# An antibody against an anti-sigma factor antagonist

The surface we are looking at belongs to an anti-sigma factor antagonist from Micrococcales. On one side, a helix presents valine, phenylalanine and leucine side chains, with an arginine just beyond them. Nearby, a second helix offers neighbouring serines and an isoleucine, and the adjoining loops add acidic residues and another phenylalanine. An antibody Fv covers this surface, with its heavy chain mostly on the helices and its light chain reaching the loops.

Here is the target: MDTPLATLRPTPSAEVHTSPSHTILTLRGEIDAASAPDFAAAVTAAEQAARPTTVHAGAVTFMDSSGIALLARLATRTPGRLRLVDPPEVVQFLLSVTRIGDMVEIVAGGDSAT

And here is the starting antibody: VH: QVQLVQSGAEVKKPGSSVKVSCKASGGIFSDYAISWVRQAPGQGLEWMGWILPFNGGTNYAQKFQGRVIITADESSNTAYMELNSLKSEDTAVYYCAKGLDDDDGLIALDLFNGLEIWGQGTMVTVSS VL: DIVLTQTPLSLPVSLGDQASISCRSSQSLPSRSAYNYRHWYLQKPGQSPKLLIYKASNRASGVPDRFSGSGSGTDFTLKISRVEAEDLGVYFCSQVPFYGIRTFGAGTKLELK

Computed backbone of the complex, before any changes:
Amino acid sequence: MDTPLATLRPTPSAEVHTSPSHTILTLRGEIDAASAPDFAAAVTAAEQAARPTTVHAGAVTFMDSSGIALLARLATRTPGRLRLVDPPEVVQFLLSVTRIGDMVEIVAGGDSAT
Amino acid sequence: QVQLVQSGAEVKKPGSSVKVSCKASGGIFSDYAISWVRQAPGQGLEWMGWILPFNGGTNYAQKFQGRVIITADESSNTAYMELNSLKSEDTAVYYCAKGLDDDDGLIALDLFNGLEIWGQGTMVTVSS
Amino acid sequence: DIVLTQTPLSLPVSLGDQASISCRSSQSLPSRSAYNYRHWYLQKPGQSPKLLIYKASNRASGVPDRFSGSGSGTDFTLKISRVEAEDLGVYFCSQVPFYGIRTFGAGTKLELK
């Protein structure tokens, strides 16, 4: 039971799955300037696919202005309104205090189950 | 180049209310996050809350929840802080302040940054 | 509520001394990057506070390089390598954790012996 608090934090990561009609981007851990390289390839792939995009944010543990900027890039460079699934309270707060919140649709995780 | 100019000193009786104004010049007012900070004589700094003029969103320090109302008027580039049910311990200089701009150009996120631009302060004295 | 404990409350110095002021947060934050939102201010008599250090270690415009900020975990420090007369006044630490809530330390008066 001597696990340090640092080992309880998810490793920042991103995963992209692109179909002919849709892109799903899954984000995990802290999203800030320090972790931005861990997300870069997946975010670029989602932008280049240029399809309606859904971001799964349920495993995000922290976000700062760098993370909000990534969401803004996705929202402006993919068609339709960017969908954001299960954003944690810290992400919802950042959306509420920026103009970016108007560019994003927040959805509950059960909506896309099957 | 951003400047914040506050209304003048006020003397109030206990139980009354005070409303301090903070007029901004320079920049785009709707992009600011305006914080209010007070300082009692000989004491430290105490954050009261902030407002985002673009949507009217506020957050208040728990100590002042229920007594403070912070508002903004975009047509006059002015923020206001109203403190109700005044007590003698509310005697203080009241400051409005704006944080440094965010590195990514997201002006509203300056509410996390250091407070760079301060108003001149408004002395509010509450005496019986 | 998060409390910032600032030490010392009074710091007598001679000009040319190195000075160090510490600030400790009552609670740990859930990520390392959240600790970046820590700031330092100097207030001289009769003046509004002036920003010295923002986001942990960045000097504000016009602040000399004898000022430096650092921190580890819940503890953060302001150092002045050689105190000058214009550095006298009251120093405040600050932290802005989640949700834009600002907390200030009680202040450290830097004064001549």

Every structure and binding effect we discuss is a computed prediction, not a measurement. Antibody residues are marked heavy or light and numbered sequentially along each chain. Each round mutates the current lead, meaning the best design so far, and is judged against it.

## The heavy-chain loops on the helices

We begin in CDR-H3 with heavy D104S, and computed binding stays about level. The aspartate hydrogen-bonds to target S65, whereas the shorter serine only grazes it. The salt bridge from heavy D31 to target R99 also disappears. The contacts don't explain why these losses cost so little, and the starting design remains the current lead.

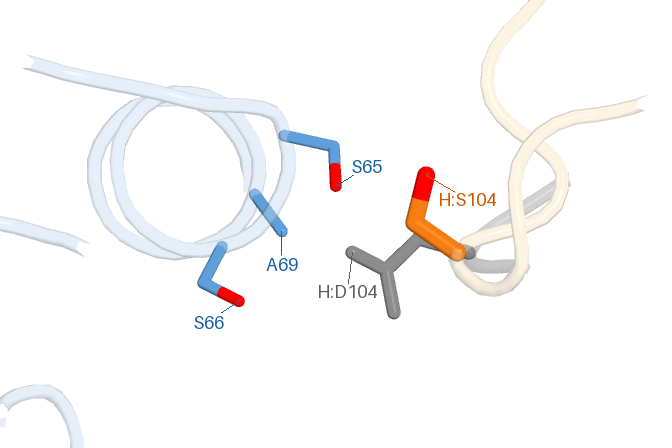
Heavy D104S beside target S65, S66 and A69, with the old side chain in gray, the new one in orange and target residues in blue. Throughout, dashed lines are the polar contacts of just the one model drawn; a bond that most other predictions lack is treated as absent in the text.

Further along that loop, heavy A108G is predicted to be harmless. The alanine brushes target V97 and T98, and glycine brushes only V97. The missing methyl group probably contributes little, and we stay with alanine.

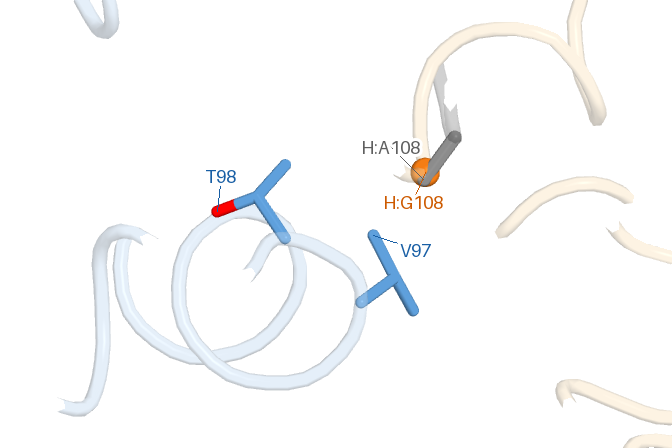
Heavy A108G near target V97 and T98.

Now take heavy L52I/L106V, which is predicted to bind better. In CDR-H2, isoleucine rests on target V97 just as leucine does. In CDR-H3, heavy L106 lies against target I68, while valine meets target S65 and T98 as well. Heavy D104 also settles against target S65 and S66 and gains a hydrogen bond to the S66 backbone. Perhaps the smaller valine lets the loop sit closer, but we cannot divide the credit between the mutations. Both go into the current lead.

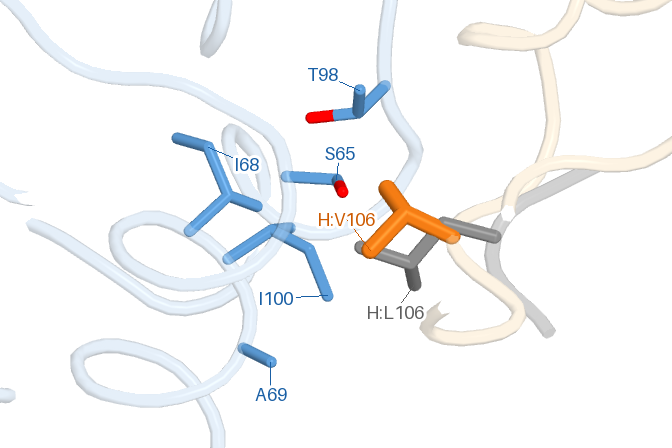
Heavy L106V among target S65, I68, A69, T98 and I100.

## Around target R99 and S65

With heavy D31E/I107D, computed binding goes down sharply. In the current lead, heavy D31 of CDR-H1 forms a salt bridge with target R99, and heavy I107 of CDR-H3 skims target V97, T98 and R99. The variant cannot be placed reliably, so its contacts are unknown. A longer acid might upset the salt bridge, or another charge might disturb an already acidic CDR-H3. We keep neither.

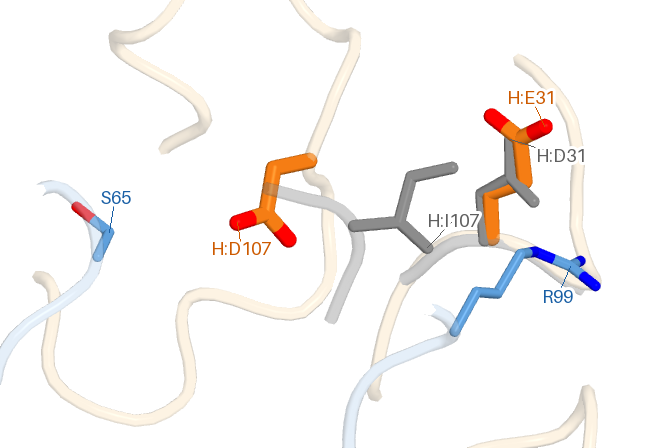
Heavy D31E/I107D laid onto the earlier design's pose, with target S65 and R99.

Heavy F54L/D102S is predicted to bind far worse. It removes the CDR-H2 ring lying across target V97, T98 and R99, along with a CDR-H3 aspartate that hydrogen-bonds to target S65. No dependable structure of the complex emerges. Either loss could be responsible, and the pair is dropped.

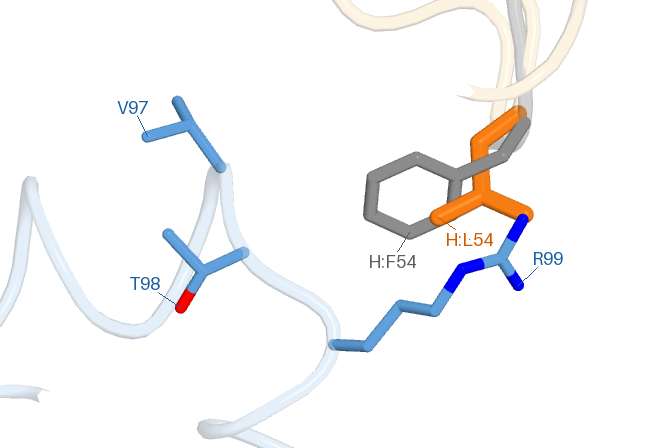
Heavy F54L laid onto the earlier design's pose, beside target V97, T98 and R99.

What about heavy D102G alone? It is predicted to be harmful. Glycine has no side chain to bond with target S65 and makes no lasting contact. Heavy D104 also loses its hold on target S65 and its hydrogen bond to the S66 backbone. This suggests that heavy D102 helps position its neighbour as well as touching the target, and the aspartate stays.

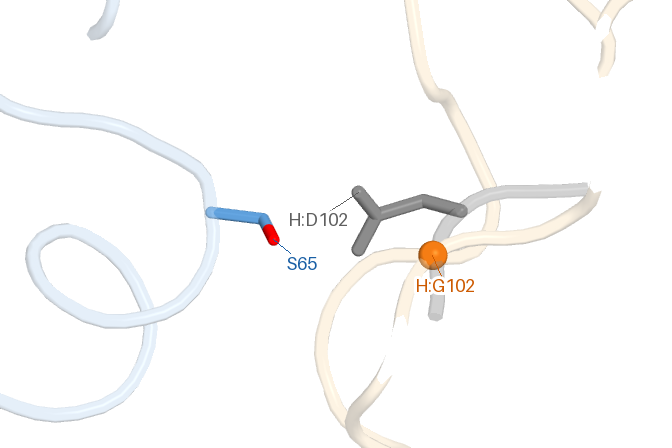
Heavy D102G next to target S65.

The next round tries heavy F54H/light Y99W, and computed binding falls a long way. Before the change, heavy F54 covers target V97 through R99, and light Y99 in CDR-L3 leans on target F93. Afterwards, the antibody's position is uncertain. Histidine is smaller and more polar than phenylalanine, and tryptophan is bulkier than tyrosine, so either could spoil a fit despite being aromatic. Neither is retained.

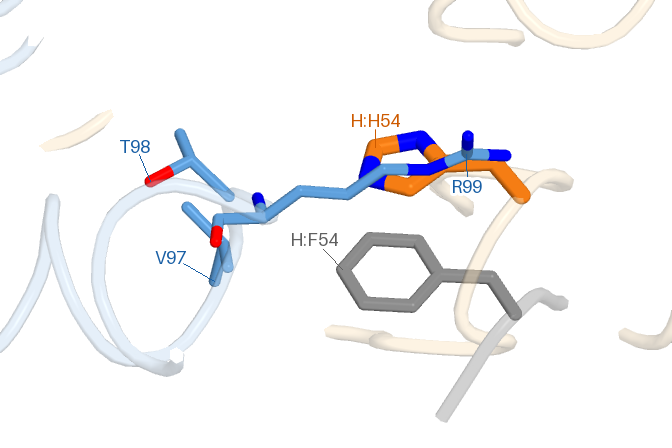
Heavy F54H with target V97, T98 and R99.

Heavy F54Q, on its own, is predicted to bind much worse. Again there is no trustworthy pose, but now a single mutation accounts for the drop. A flexible, polar amide is probably a poor substitute for a flat, nonpolar ring against target V97, T98 and R99. That reading also fits the rounds containing leucine and histidine, since one lacks the ring and the other is more polar. We keep phenylalanine.

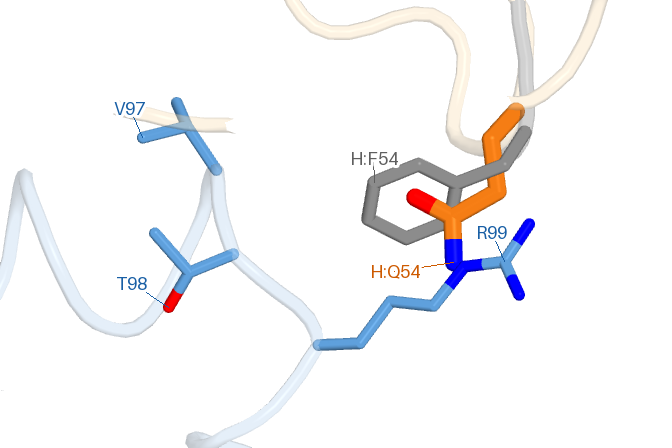
Heavy F54Q beside target V97, T98 and R99.

Back in CDR-H3 we try heavy D104N, and computed binding goes up. Aspartate hydrogen-bonds to target S65 and the backbone of S66, resting against both residues. Asparagine bonds to both serine side chains and stays packed against S65. Its amide can donate hydrogen bonds as well as accept them, which may suit these hydroxyls, and it has the reach that our earlier serine lacks. Heavy D104N joins the current lead.

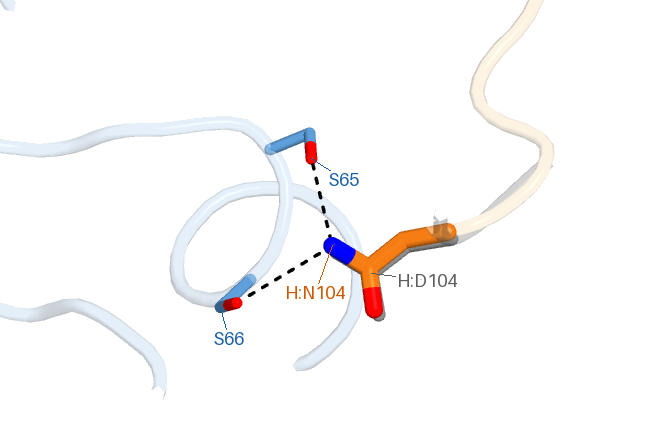
Heavy D104N with target S65 and S66.

## The hydrophobic patch and the acidic loop

Heavy L111R/light G100L is predicted to be very harmful. Heavy L111 in CDR-H3 sits on target V97, while light G100 in CDR-L3 just reaches target F93. We have no reliable view of the new contacts. Arginine would bring a charge onto a nonpolar patch, and leucine might crowd a spot or strain a turn that suits glycine. Both are left behind.

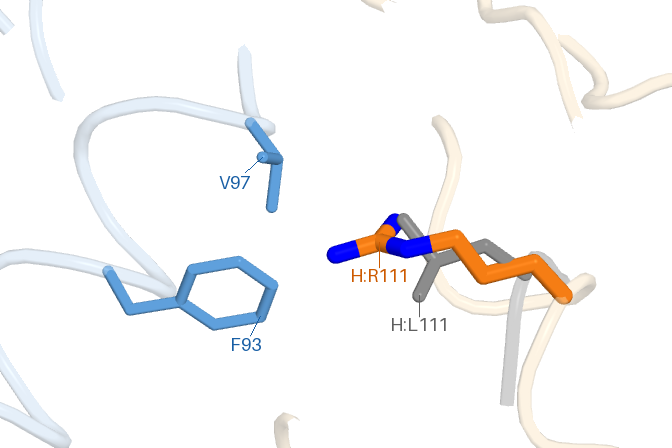
Heavy L111R near target F93 and V97.

For heavy F54Q/light S33H, the prediction is far worse binding. Light S33 in CDR-L1 hydrogen-bonds to target E30 and D32 and nestles against D32 and F62, but the variant has no well-defined placement. Because replacing the heavy F54 ring with glutamine already causes a large drop by itself, we learn little about the histidine. The current lead is unchanged.

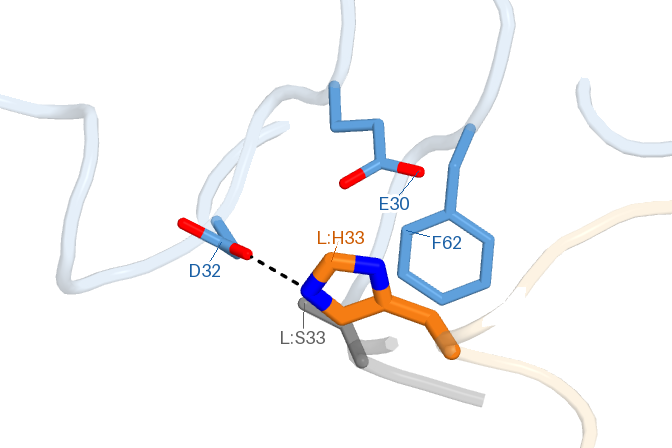
Light S33H beside target E30, D32 and F62.

## The rim of the interface

Heavy G57K/I107P is predicted to be helpful. In CDR-H2, the glycine has no steady partner, whereas lysine lies against target S96 and V97, plausibly using its long hydrocarbon stem. In CDR-H3, proline keeps isoleucine's faint contact with target V97 and T98 but no longer reaches R99. That arginine gains a hydrogen bond from heavy S30. The benefit could come from these added contacts or from a stiffer loop, and we carry both mutations forward.

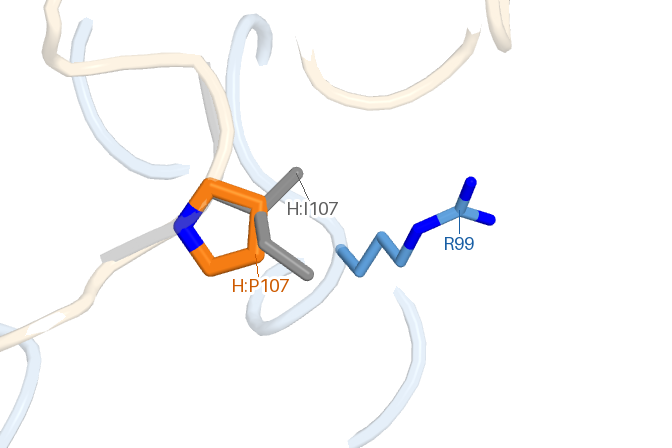
Heavy I107P near target R99.

Light P97T, in CDR-L3, is predicted to bind better. Neither proline nor threonine touches the target consistently, and light S33 actually loses its hydrogen bond to target E30 and its packing against D32. So the contacts don't explain the gain. Releasing proline's backbone constraint may help the loop, though that is conjecture. The threonine enters the current lead.

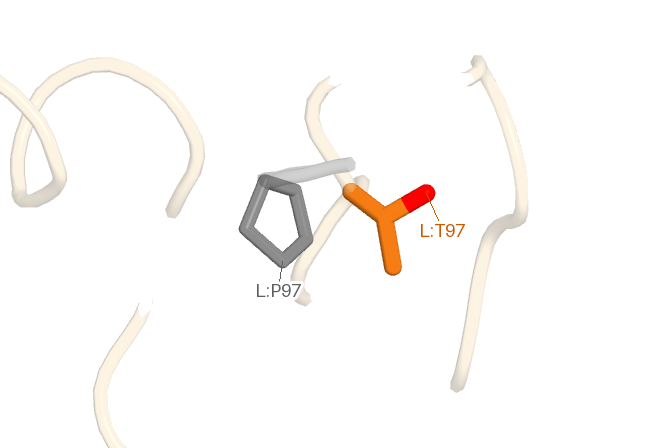
Light P97T, with no target residue close enough to be drawn.

## Along the target from E89 to T98

With heavy L109N/light P30E, computed binding goes down. Heavy L109 in CDR-H3 spans target S65, L94 and T98, while asparagine merely grazes S65. Heavy D102 and N104 both lose their hydrogen bonds to that serine, although heavy P107 gains contact with target I68, A69 and T98. In CDR-L1, light P30 skims target R9 and E30, and glutamate skims only E30, putting like charges near each other. Losing the leucine looks the likelier cause, but this round does not isolate it. We take neither mutation.

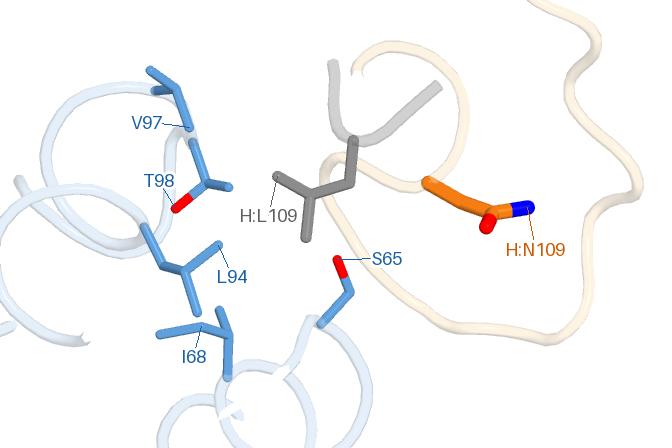
Heavy L109N among target S65, I68, L94, V97 and T98.

Heavy F112N/light Y99S is predicted to bind worse. The CDR-H3 phenylalanine presses against target F93 and L94, and asparagine holds on to neither. The tyrosine covers target E89, V90 and F93, while serine keeps only F93. Light S31 also loses a hydrogen bond to target E30. Heavy L111 and light F98 pick up contact with target F93, but apparently not enough to replace the broad aromatic surfaces. Both rings stay.

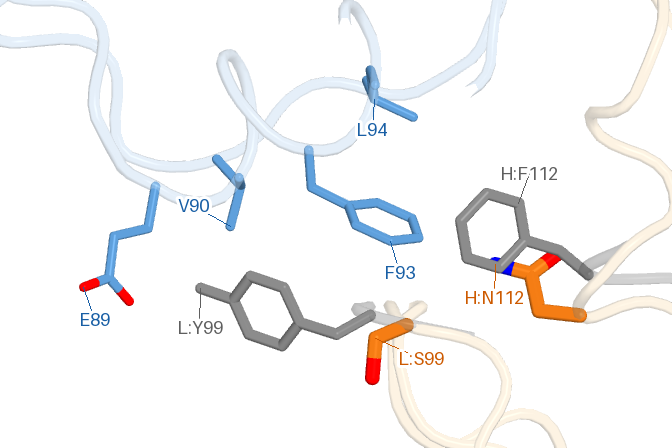
Heavy F112N/light Y99S with target E89, V90, F93 and L94.

Heavy K57Q leaves computed binding essentially unchanged. Lysine's packing against target S96 and V97 gives way to a hydrogen bond from glutamine to S96. Elsewhere, light Y99 gains a hydrogen bond to the backbone of target V90, and heavy W50 loses contact with target V97. These trades may roughly cancel, and the current lead keeps lysine.

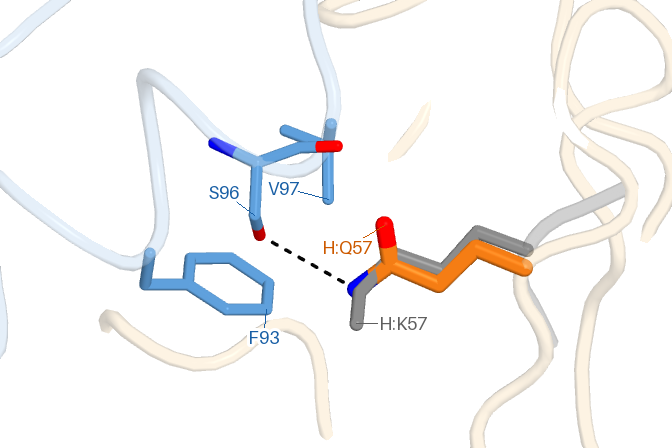
Heavy K57Q near target F93, S96 and V97.

Heavy P107H is predicted to be harmless. Both side chains make only glancing contact with target V97 and T98. Proline stays, but histidine's similar showing suggests that its rigidity is not essential here.

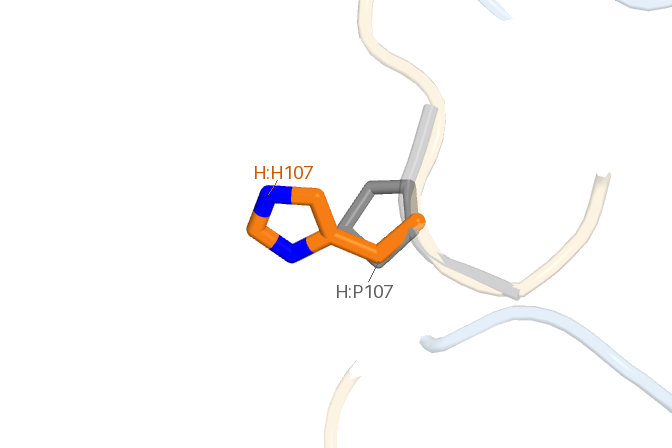
Heavy P107H, with no target residue near enough to be drawn.

## The whole interface

The best design carries heavy L52I/G57K/D104N/L106V/I107P and light P97T. It is predicted to bind far better than the starting antibody, and its interface is modelled with confidence.

Here is its sequence: VH: QVQLVQSGAEVKKPGSSVKVSCKASGGIFSDYAISWVRQAPGQGLEWMGWIIPFNGKTNYAQKFQGRVIITADESSNTAYMELNSLKSEDTAVYYCAKGLDDDNGVPALDLFNGLEIWGQGTMVTVSS VL: DIVLTQTPLSLPVSLGDQASISCRSSQSLPSRSAYNYRHWYLQKPGQSPKLLIYKASNRASGVPDRFSGSGSGTDFTLKISRVEAEDLGVYFCSQVTFYGIRTFGAGTKLELK

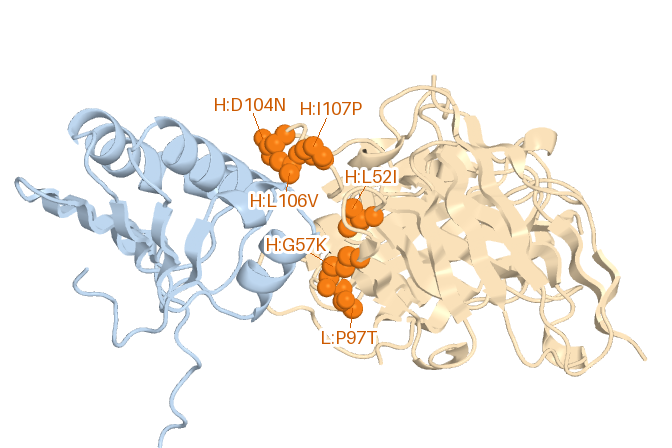
The final complex, with the target in pale blue, the antibody in pale orange and side chains that differ from the start as orange spheres.

So what does this target want? The predictions favor nonpolar cover from target V90 to T98, supplied by heavy W50, I52, L109, L111 and F112 and light F98 and Y99. The clearest case is phenylalanine at heavy position 54, lying across target V97, T98 and R99. Beside it, heavy S30 and D31 offer that arginine a hydroxyl and a negative charge.

At target S65 and S66, the predictions favor polar side chains with enough reach: aspartate at heavy 102 and asparagine at heavy 104, with a compact valine nearby at heavy 106. In the modelled complex, light S31, R32 and S33 meet target E30 and D32 with hydroxyls and a positive charge, and light Y37 helps cover target F62, although no round tests these individually. Threonine is favored over proline at light 97, while heavy 57 accepts lysine or glutamine and heavy 107 accepts proline or histidine.

The predictions argue most directly against giving up the heavy F54 ring or the heavy D102 side chain. With less certainty, because those mutations come in pairs, they also discourage putting small polar or charged residues in place of the leucines and aromatic rings that cover the hydrophobic patch.